# Reading a nanobody interface on a cyanobacterial response regulator

The target is a response regulator from Cyanophyceae, or possibly one domain of it. The nanobody's site spans helices, a short strand and the adjoining loops.

Target sequence: MSMQIPTQLSGVHVLLVEDEPDIAELLSFVLRDAGADVIEVPSASEALHHLTHYSPSIIVCNIRLPDMNGGELLKTIRFKQADISQQIPAIAVTSYSREYSWTEAIKAGFDRFLLKPIEPDQLVSEILSLVRC

Starting nanobody: QVQLQESGGGLVQAGGSLRLSCAASGQTFSRLTFGWFRQAPGKEREFVALIGPGDDYTYYADSVQGRFTISRDNAETTVYLQMNSLKPEDTAVYYCAATRGNSGPRERGYDYWGQGTQVTVSS

Folding the sequences together gives this model.
Amino acid sequence: MSMQIPTQLSGVHVLLVEDEPDIAELLSFVLRDAGADVIEVPSASEALHHLTHYSPSIIVCNIRLPDMNGGELLKTIRFKQADISQQIPAIAVTSYSREYSWTEAIKAGFDRFLLKPIEPDQLVSEILSLVRC
Amino acid sequence: QVQLQESGGGLVQAGGSLRLSCAASGQTFSRLTFGWFRQAPGKEREFVALIGPGDDYTYYADSVQGRFTISRDNAETTVYLQMNSLKPEDTAVYYCAATRGNSGPRERGYDYWGQGTQVTVSS
């Protein structure tokens, strides 16, 4: 029996909101290699557009986006998801370690908060932890 | 692989103070985020306070801001919740929760849970 578990995220649908193309490409590769289906969008408006027709298992969102910050995006998403039991889990990703940025992510409703640079195994394990429950 | 044990609950008069402790064993203590949650009879469990990994970064529910203080002692692998100016509405079972890395005020962000300790505030 193989001891490899290369598809930990099989059946998981990730909405990746990341405006830096090289970072988006790297994160998408990591997540797809783990078995996830990934939709990449470069902005908050693109994310909101996809969410009208698409229900991801989890949202991975950069705090800094070109059209609004990721915290404001999540607040908008949460407002549209009135039923708290159906709220999609969300991970914030940022280059900043300062407390007030983390506090903004908490207030916006993010479940987890990751500081760049993100280790590939860390991202996969964080997603698995949130979607399994 | 983290085990959490709360203690320090009890009966206290309104306006009084109480200090809860959460002893942690297992994984590296300094890499964990700890949260305190509480559940009053007939209510949903709600967030109280959290303290992040490796530093004294904290966040509080509005209902306890300015009255409660969360802290950690890495040498004793223990997290504390100092509760001052207690009110009858603070009556609840208080739970310690933990997870590796950063987390926020939502229950699903925590992997490990204690069994809870009762706090009763009499008017």
């Amino acid at each position: 029996m193989s001891m490899q578990i290369p598809t930990q995220l099989s059946g998981v649908h990730v909405l990746l909101v990341e405006d830096e193309p090289d970072i988006a490409e790297l994160l998408s590769f990591v997540l797809r290699d783990a078995g996830a289906d990934v939709i990449e969008v470069p902005s908050a408006s693109e994310a909101l557009h996809h969410l009208t027709h698409y229900s991801p298992s989890i949202i991975v969102c950069n705090i800094r986006l070109p059209d609004m910050n990721g915290g404001e995006l999540l607040k908008t998403i949460r407002f549209k998801q009135a039923d708290i039991s159906q709220q999609i889990p969300a991970i914030a990703v940022t280059s900043y370690s300062r407390e007030y940025s983390w506090t903004e992510a908490i207030k916006a409703g993010f479940d987890r908060f990751l500081l760049k640079p993100i280790e590939p195994d860390q991202l996969v394990s964080e997603i698995l932890s949130l979607v399994r429950c | 692989q983290v085990q959490l044990q709360e203690s320090g609950g009890g009966l206290v008069q309104a306006g009084g103070s109480l200090r809860l402790s959460c002893a942690a064993s297992g994984q590296t203590f300094s890499r964990l985020t700890f949260g305190w949650f509480r559940q009053a009879p007939g209510k949903e469990r709600e967030f109280v306070a959290l303290i992040g990994p490796g530093d004294d970064y904290t966040y509080y529910a509005d209902s306890v801001q300015g009255r409660f203080t969360i802290s950690r002692d890495n040498a004793e692998t223990t997290v504390y919740l100092q509760m001052n100016s207690l009110k009858p509405e603070d009556t609840a079972v208080y739970y310690c929760a933990a997870t590796r890395g950063n987390s926020g005020p939502r229950e699903r962000g925590y992997d490990y849970w204690g069994q809870g300790t009762q706090v009763t505030v009499s008017s």

All structures and binding changes here are computed predictions, not measurements. Residues are numbered sequentially along each chain, not by an antibody scheme. Each design is made from the parent, the best design so far.

## CDR3 and a position in CDR1

Q: Binder Gly101 has no steady target contact, and Ser103 hydrogen-bonds to the backbone of target Asp111. Does the G101S, S103A variant bind more tightly than the parent?

A: Yes, it is predicted to bind more tightly and becomes the parent. Ser101 packs against target Arg112 and hydrogen-bonds to it and Glu126, while Ala103 only grazes the target. Binder Arg106 and Arg108 gain contacts, and Thr99 loses its hold on target Arg112. The new serine bonds may help, but this design does not separate the substitutions.

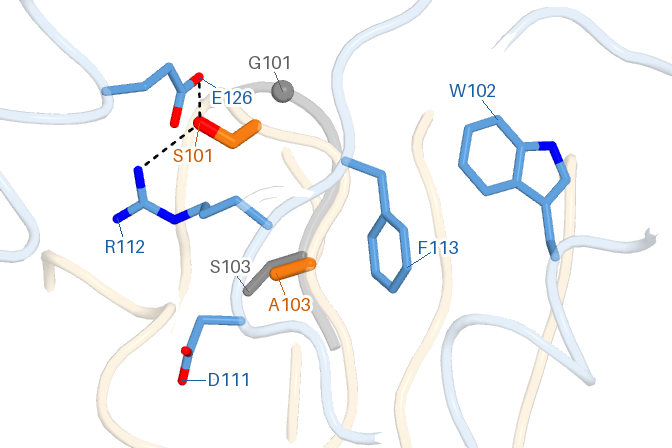
G101S and S103A near target Asp111, Arg112, Phe113 and Glu126, with old side chains gray, new ones orange and target residues blue. These views use one predicted model apiece and draw its polar contacts as dashes; the text counts only contacts that most of the models share.

Q: Binder Arg108 rests on target Pro89 and hydrogen-bonds to the Leu130 backbone. What happens to binding with R108M?

A: Predicted binding improves, and the substitution is kept. Met108 lies against target Pro89 and Asp111, while binder Arg106 stops packing against target Gly109. A flexible, uncharged chain may fit well in this version of the loop.

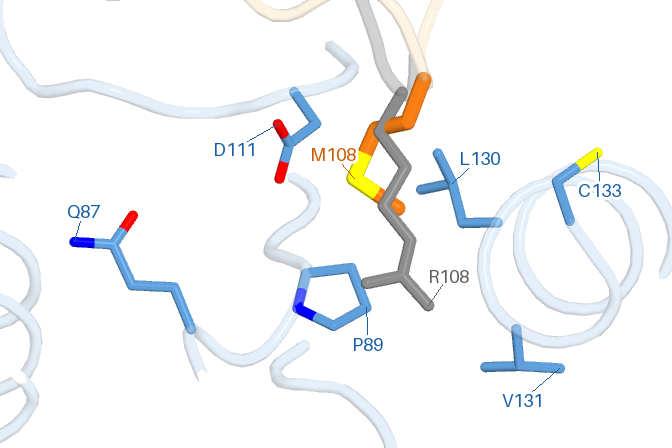
R108M beside target Pro89, Asp111 and Leu130.

Q: Binder Phe34, in CDR1, makes no lasting contact with the target. How would F34V change engagement?

A: It strengthens modelled engagement and is carried forward. Val34 makes no lasting contact either, so the contacts do not explain the gain.

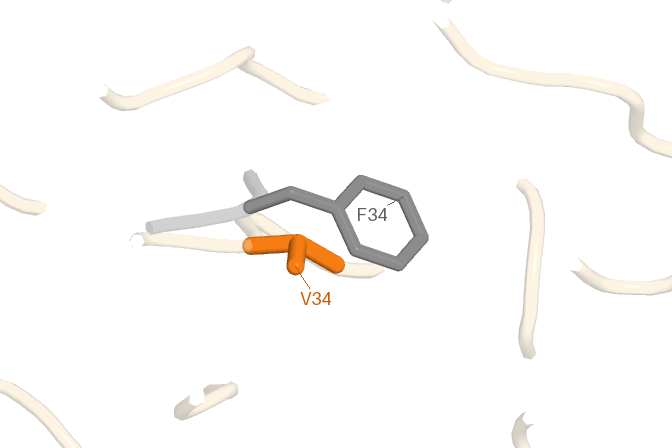
F34V, with no target residue close enough to draw.

## CDR3 along the target's strand and loops

Q: Binder Asn102 packs against target Trp102 and Phe113, sharing a backbone hydrogen bond with the latter. What is the net effect of N102F?

A: A net loss in predicted binding, so Asn102 stays. Phe102 keeps the same contacts, which leaves the cause unclear.

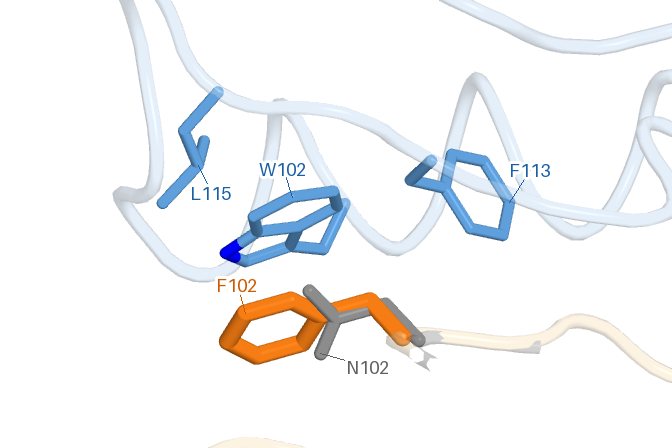
N102F beside target Trp102, Phe113 and Leu115.

Q: Binder Arg106 lies against target Asp111 and forms a salt bridge with it, close to the like-charged target Arg78. Is R106W a neutral change?

A: No, it is predicted to be highly detrimental, and the parent stands. The variant cannot be placed reliably on the target. Tryptophan is bulky and cannot form the salt bridge, which may contribute.

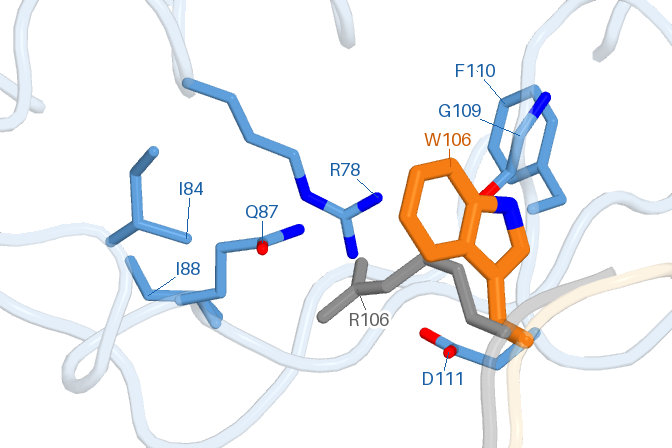
R106W among target Arg78, Gln87, Gly109 and Asp111.

Q: In the current parent, binder Thr99 again hydrogen-bonds to target Arg112. Does the T99A variant bind more tightly?

A: No; computed binding is weaker, and Thr99 stays. Ala99 hardly reaches target Arg112, and losing the hydroxyl is the likely cost.

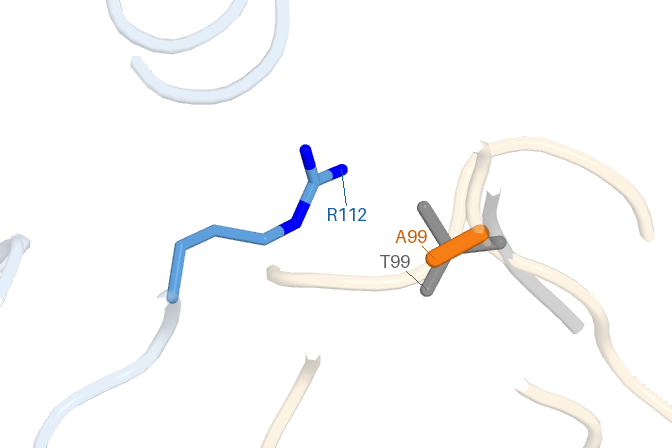
T99A beside target Arg112.

Q: Binder Ala103 only brushes target Ile106, Asp111, Arg112 and Phe113. What happens to binding with the reversion A103S?

A: Binding is expected to deteriorate, so alanine is retained. Ser103 hydrogen-bonds to target Arg112, but binder Asn102 loses its packing and backbone bond with target Phe113, and binder Gly104 loses its backbone bond with target Asp111. Alanine probably lets the two backbones pair better.

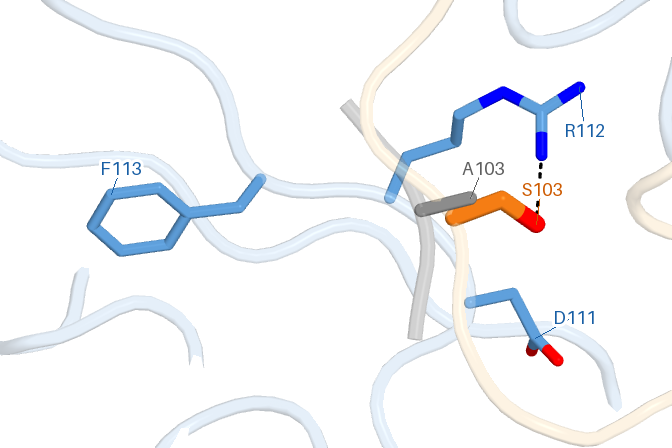
A103S beside target Asp111, Arg112 and Phe113.

Q: Binder Arg106 pairs with target Asp111 near target Arg78. How would R106K, which keeps the positive charge, change engagement?

A: It greatly weakens predicted engagement and is dropped. No dependable binding arrangement emerges. Charge alone seems insufficient, suggesting a need for arginine's reach and its flat, hydrogen-bonding guanidinium group.

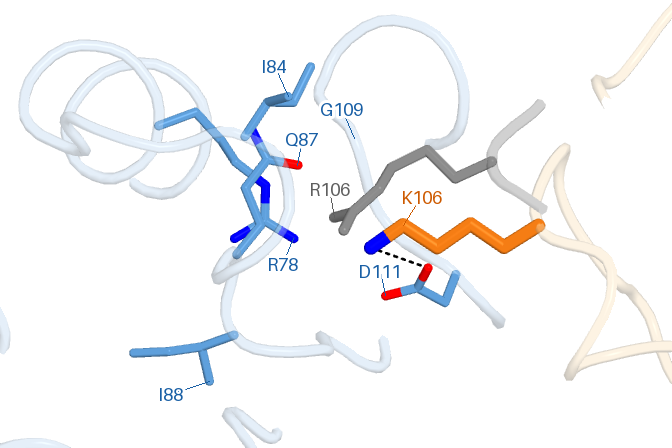
R106K among target Arg78, Gln87, Gly109 and Asp111.

Q: Binder Gly104 shares a backbone hydrogen bond with target Asp111. What is the net effect of G104R?

A: A large net loss in modelled binding, so glycine stays. The complex is too uncertain to show new contacts. Such a close backbone approach may leave no room for a long side chain, or may need glycine's flexibility.

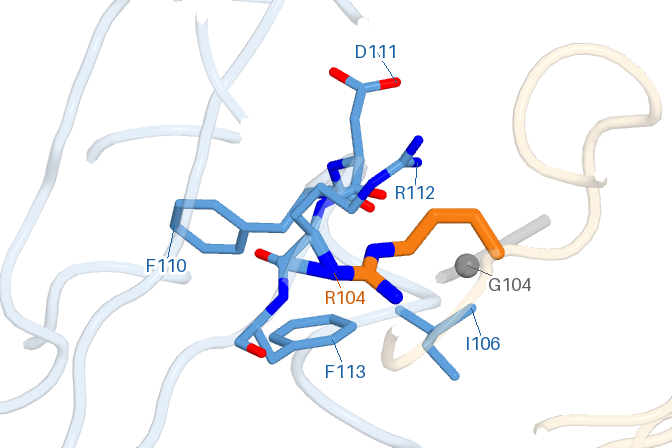
G104R near target Ile106, Phe110, Asp111 and Phe113.

Q: Binder Asn102 contacts target Trp102 and Phe113, while binder Met108 rests on target Pro89 and Asp111. Is combining N102F and M108R neutral?

A: No, the pair is predicted to be detrimental and is not kept. Phe102 retains the backbone bond and packing with target Phe113 but trades Trp102 for Leu115. Arg108 forms a salt bridge with target Asp111, bonds to the Gln87 backbone and touches Pro89 and Leu130. Binder Arg106 gains contact with target Gly109. N102F is unfavorable alone, so the loss cannot be pinned on M108R.

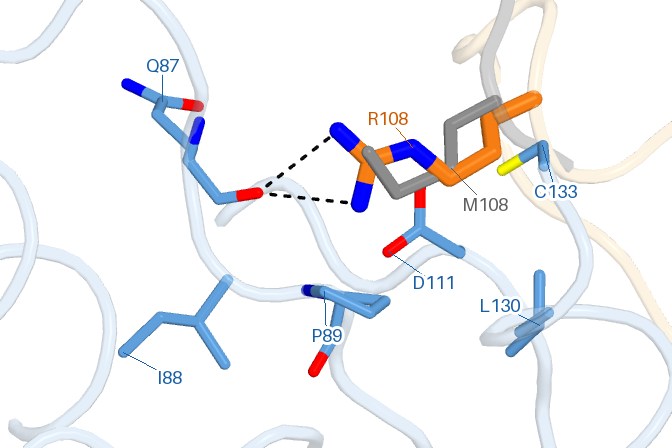
M108R among target Gln87, Pro89, Asp111 and Leu130.

## The target helix around Ile106

Q: Binder Tyr59, in CDR2, covers target Thr103, Ile106 and Lys107, while binder Ser101 bonds to target Arg112 and Glu126. Does the Y59R, S101G variant bind more tightly?

A: No; predicted binding is far weaker, and the parent stands. The variant has no reliable placement. Losing the aromatic packing, the serine's hydrogen bonds or both could be responsible.

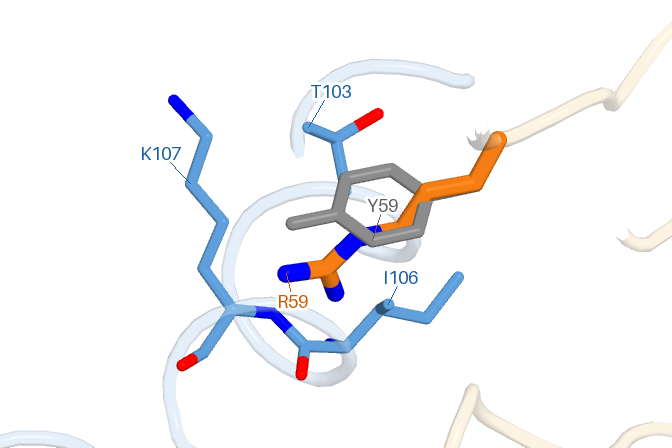
Y59R laid onto the earlier design's pose, beside target Thr103, Ile106 and Lys107.

Q: Binder Pro105, in CDR3, sits against target Ile106. What happens to binding with P105R?

A: Computed binding improves, making this the parent. Arg105 keeps that packing and adds hydrogen bonds to the backbones of target Ile106 and Lys107. Carbonyls near a helix's end are often available to donors, which plausibly suits arginine.

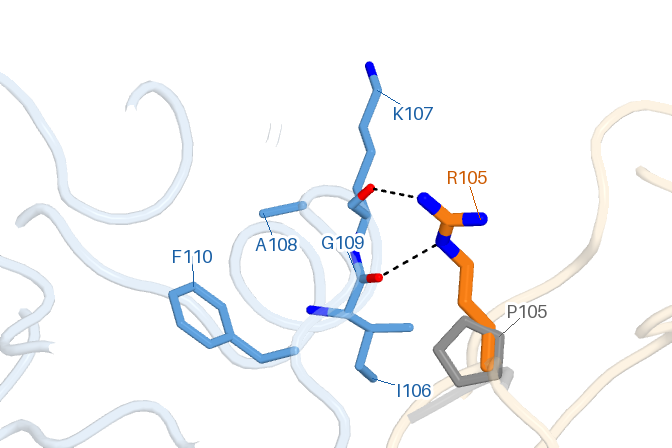
P105R beside target Ile106, Lys107, Ala108 and Gly109.

Q: Binder Tyr57, in CDR2, leans on target Trp102. How would Y57G change engagement?

A: It weakens modelled engagement, so tyrosine stays. Gly57 scarcely meets the tryptophan, and binder Asn102 also loses its packing there. The ring probably supports a small cluster of contacts.

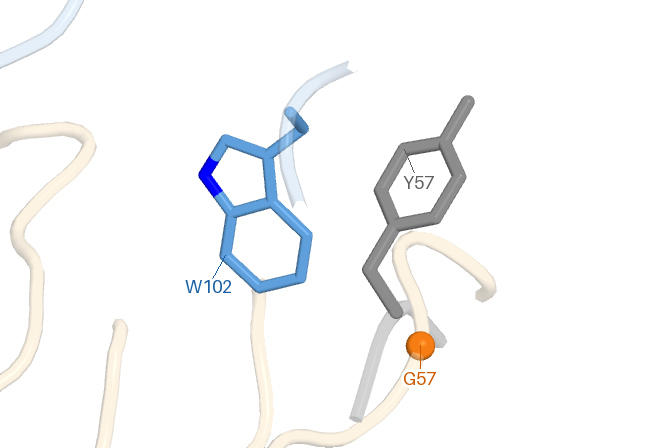
Y57G beside target Trp102.

## The target's loops and neighboring surfaces

Q: Binder Met108 still rests on target Pro89 and Asp111. What is the net effect of M108R alone in this parent?

A: A net gain in predicted binding, and it is carried forward. Arg108 packs against target Pro89 and Cys133 and bonds to the Leu130 backbone, while binder Arg106 gains a bond to the backbone of target Gly109. The earlier preference for methionine is reversed with Val34 and Arg105 present, so the choice here appears to depend on context.

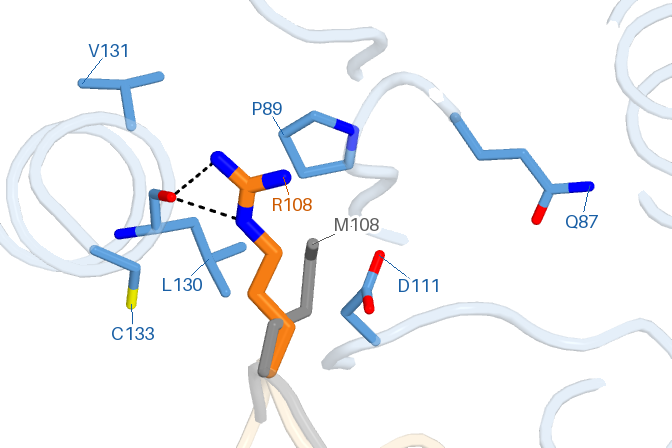
M108R beside target Pro89, Leu130 and Cys133.

Q: Binder Leu50, in CDR2, touches target Ile106. Binder Arg106 lies against target Arg78, forms a salt bridge with Asp111, and bonds to Gln87 and the Gly109 backbone. Is combining L50W and R106W neutral?

A: No, it is expected to be severely detrimental and is discarded. No trustworthy complex emerges. R106W alone causes a large predicted loss, so the effect of L50W remains unknown.

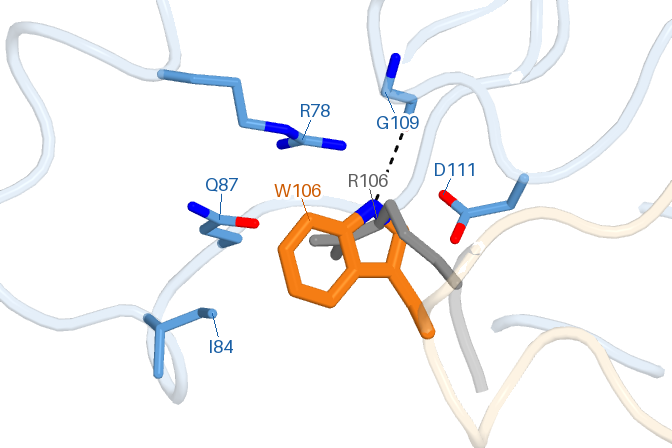
R106W among target Arg78, Gln87, Gly109 and Asp111.

Q: Binder Tyr110, in CDR3, only skims target Arg112. Does the Y110W variant bind more tightly?

A: No; modelled binding is weaker, and tyrosine stays. Trp110 has no steady target contact. Binder Arg108 gains packing against target Leu130, but binder Asn102 loses its backbone bond to target Phe113, and binder Arg106 lets go of target Gly109. The larger ring may shift the loop.

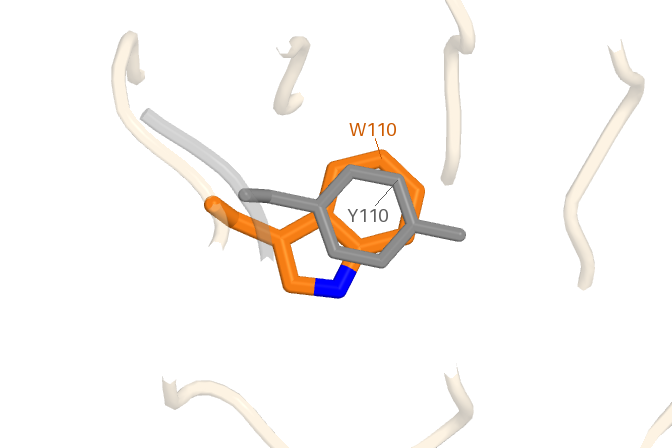
Y110W, with no target residue close enough to draw.

Q: Binder Thr99 now only grazes target Arg112, while binder Ser101 bonds to target Arg112 and Glu126. What happens to binding with T99G and S101E?

A: Predicted binding deteriorates sharply, and neither is kept. The variant's position on the target is uncertain. Glutamate may be repelled by target Glu126, and glycine may loosen the loop, but their effects cannot be separated.

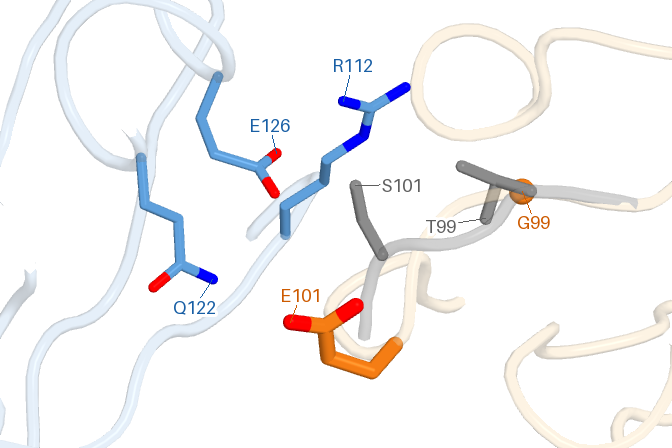
T99G and S101E laid onto the earlier design's pose, near target Arg112, Gln122 and Glu126.

## The whole interface

The best design carries F34V, G101S, S103A and P105R, with position 108 back at arginine. It is predicted to bind far better than the start, through a confidently modelled interface.

Final nanobody: QVQLQESGGGLVQAGGSLRLSCAASGQTFSRLTVGWFRQAPGKEREFVALIGPGDDYTYYADSVQGRFTISRDNAETTVYLQMNSLKPEDTAVYYCAATRSNAGRRERGYDYWGQGTQVTVSS

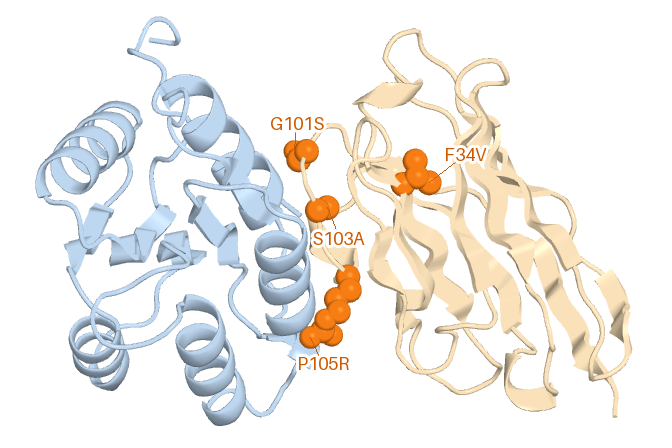
The final complex, with the target pale blue, the binder pale orange and side chains that differ from the start as orange spheres.

The predictions favor a CDR3 that pairs its backbone with target Asp111 and Phe113, using binder Asn102 and Gly104 with a small Ala103 between them. They favor arginine at binder position 106 for target Asp111, and at binder position 105 for the helix backbone. Target Arg112 is met by the binder's Ser101 hydroxyl and its own acidic Asp111, with threonine preferred to alanine at nearby position 99.

In CDR2, the nonpolar Leu50 and aromatic Tyr57 and Tyr59 together cover the patch around target Trp102 and Ile106. Binder position 108 takes a long side chain against target Pro89, arginine or methionine according to context, and binder Val34 is favored for reasons the contacts do not reveal.

The predictions argue against replacing binder Arg106, even with lysine, adding bulk at binder positions 102, 104 or 110, restoring the hydroxyl at 103, or removing the ring at 57.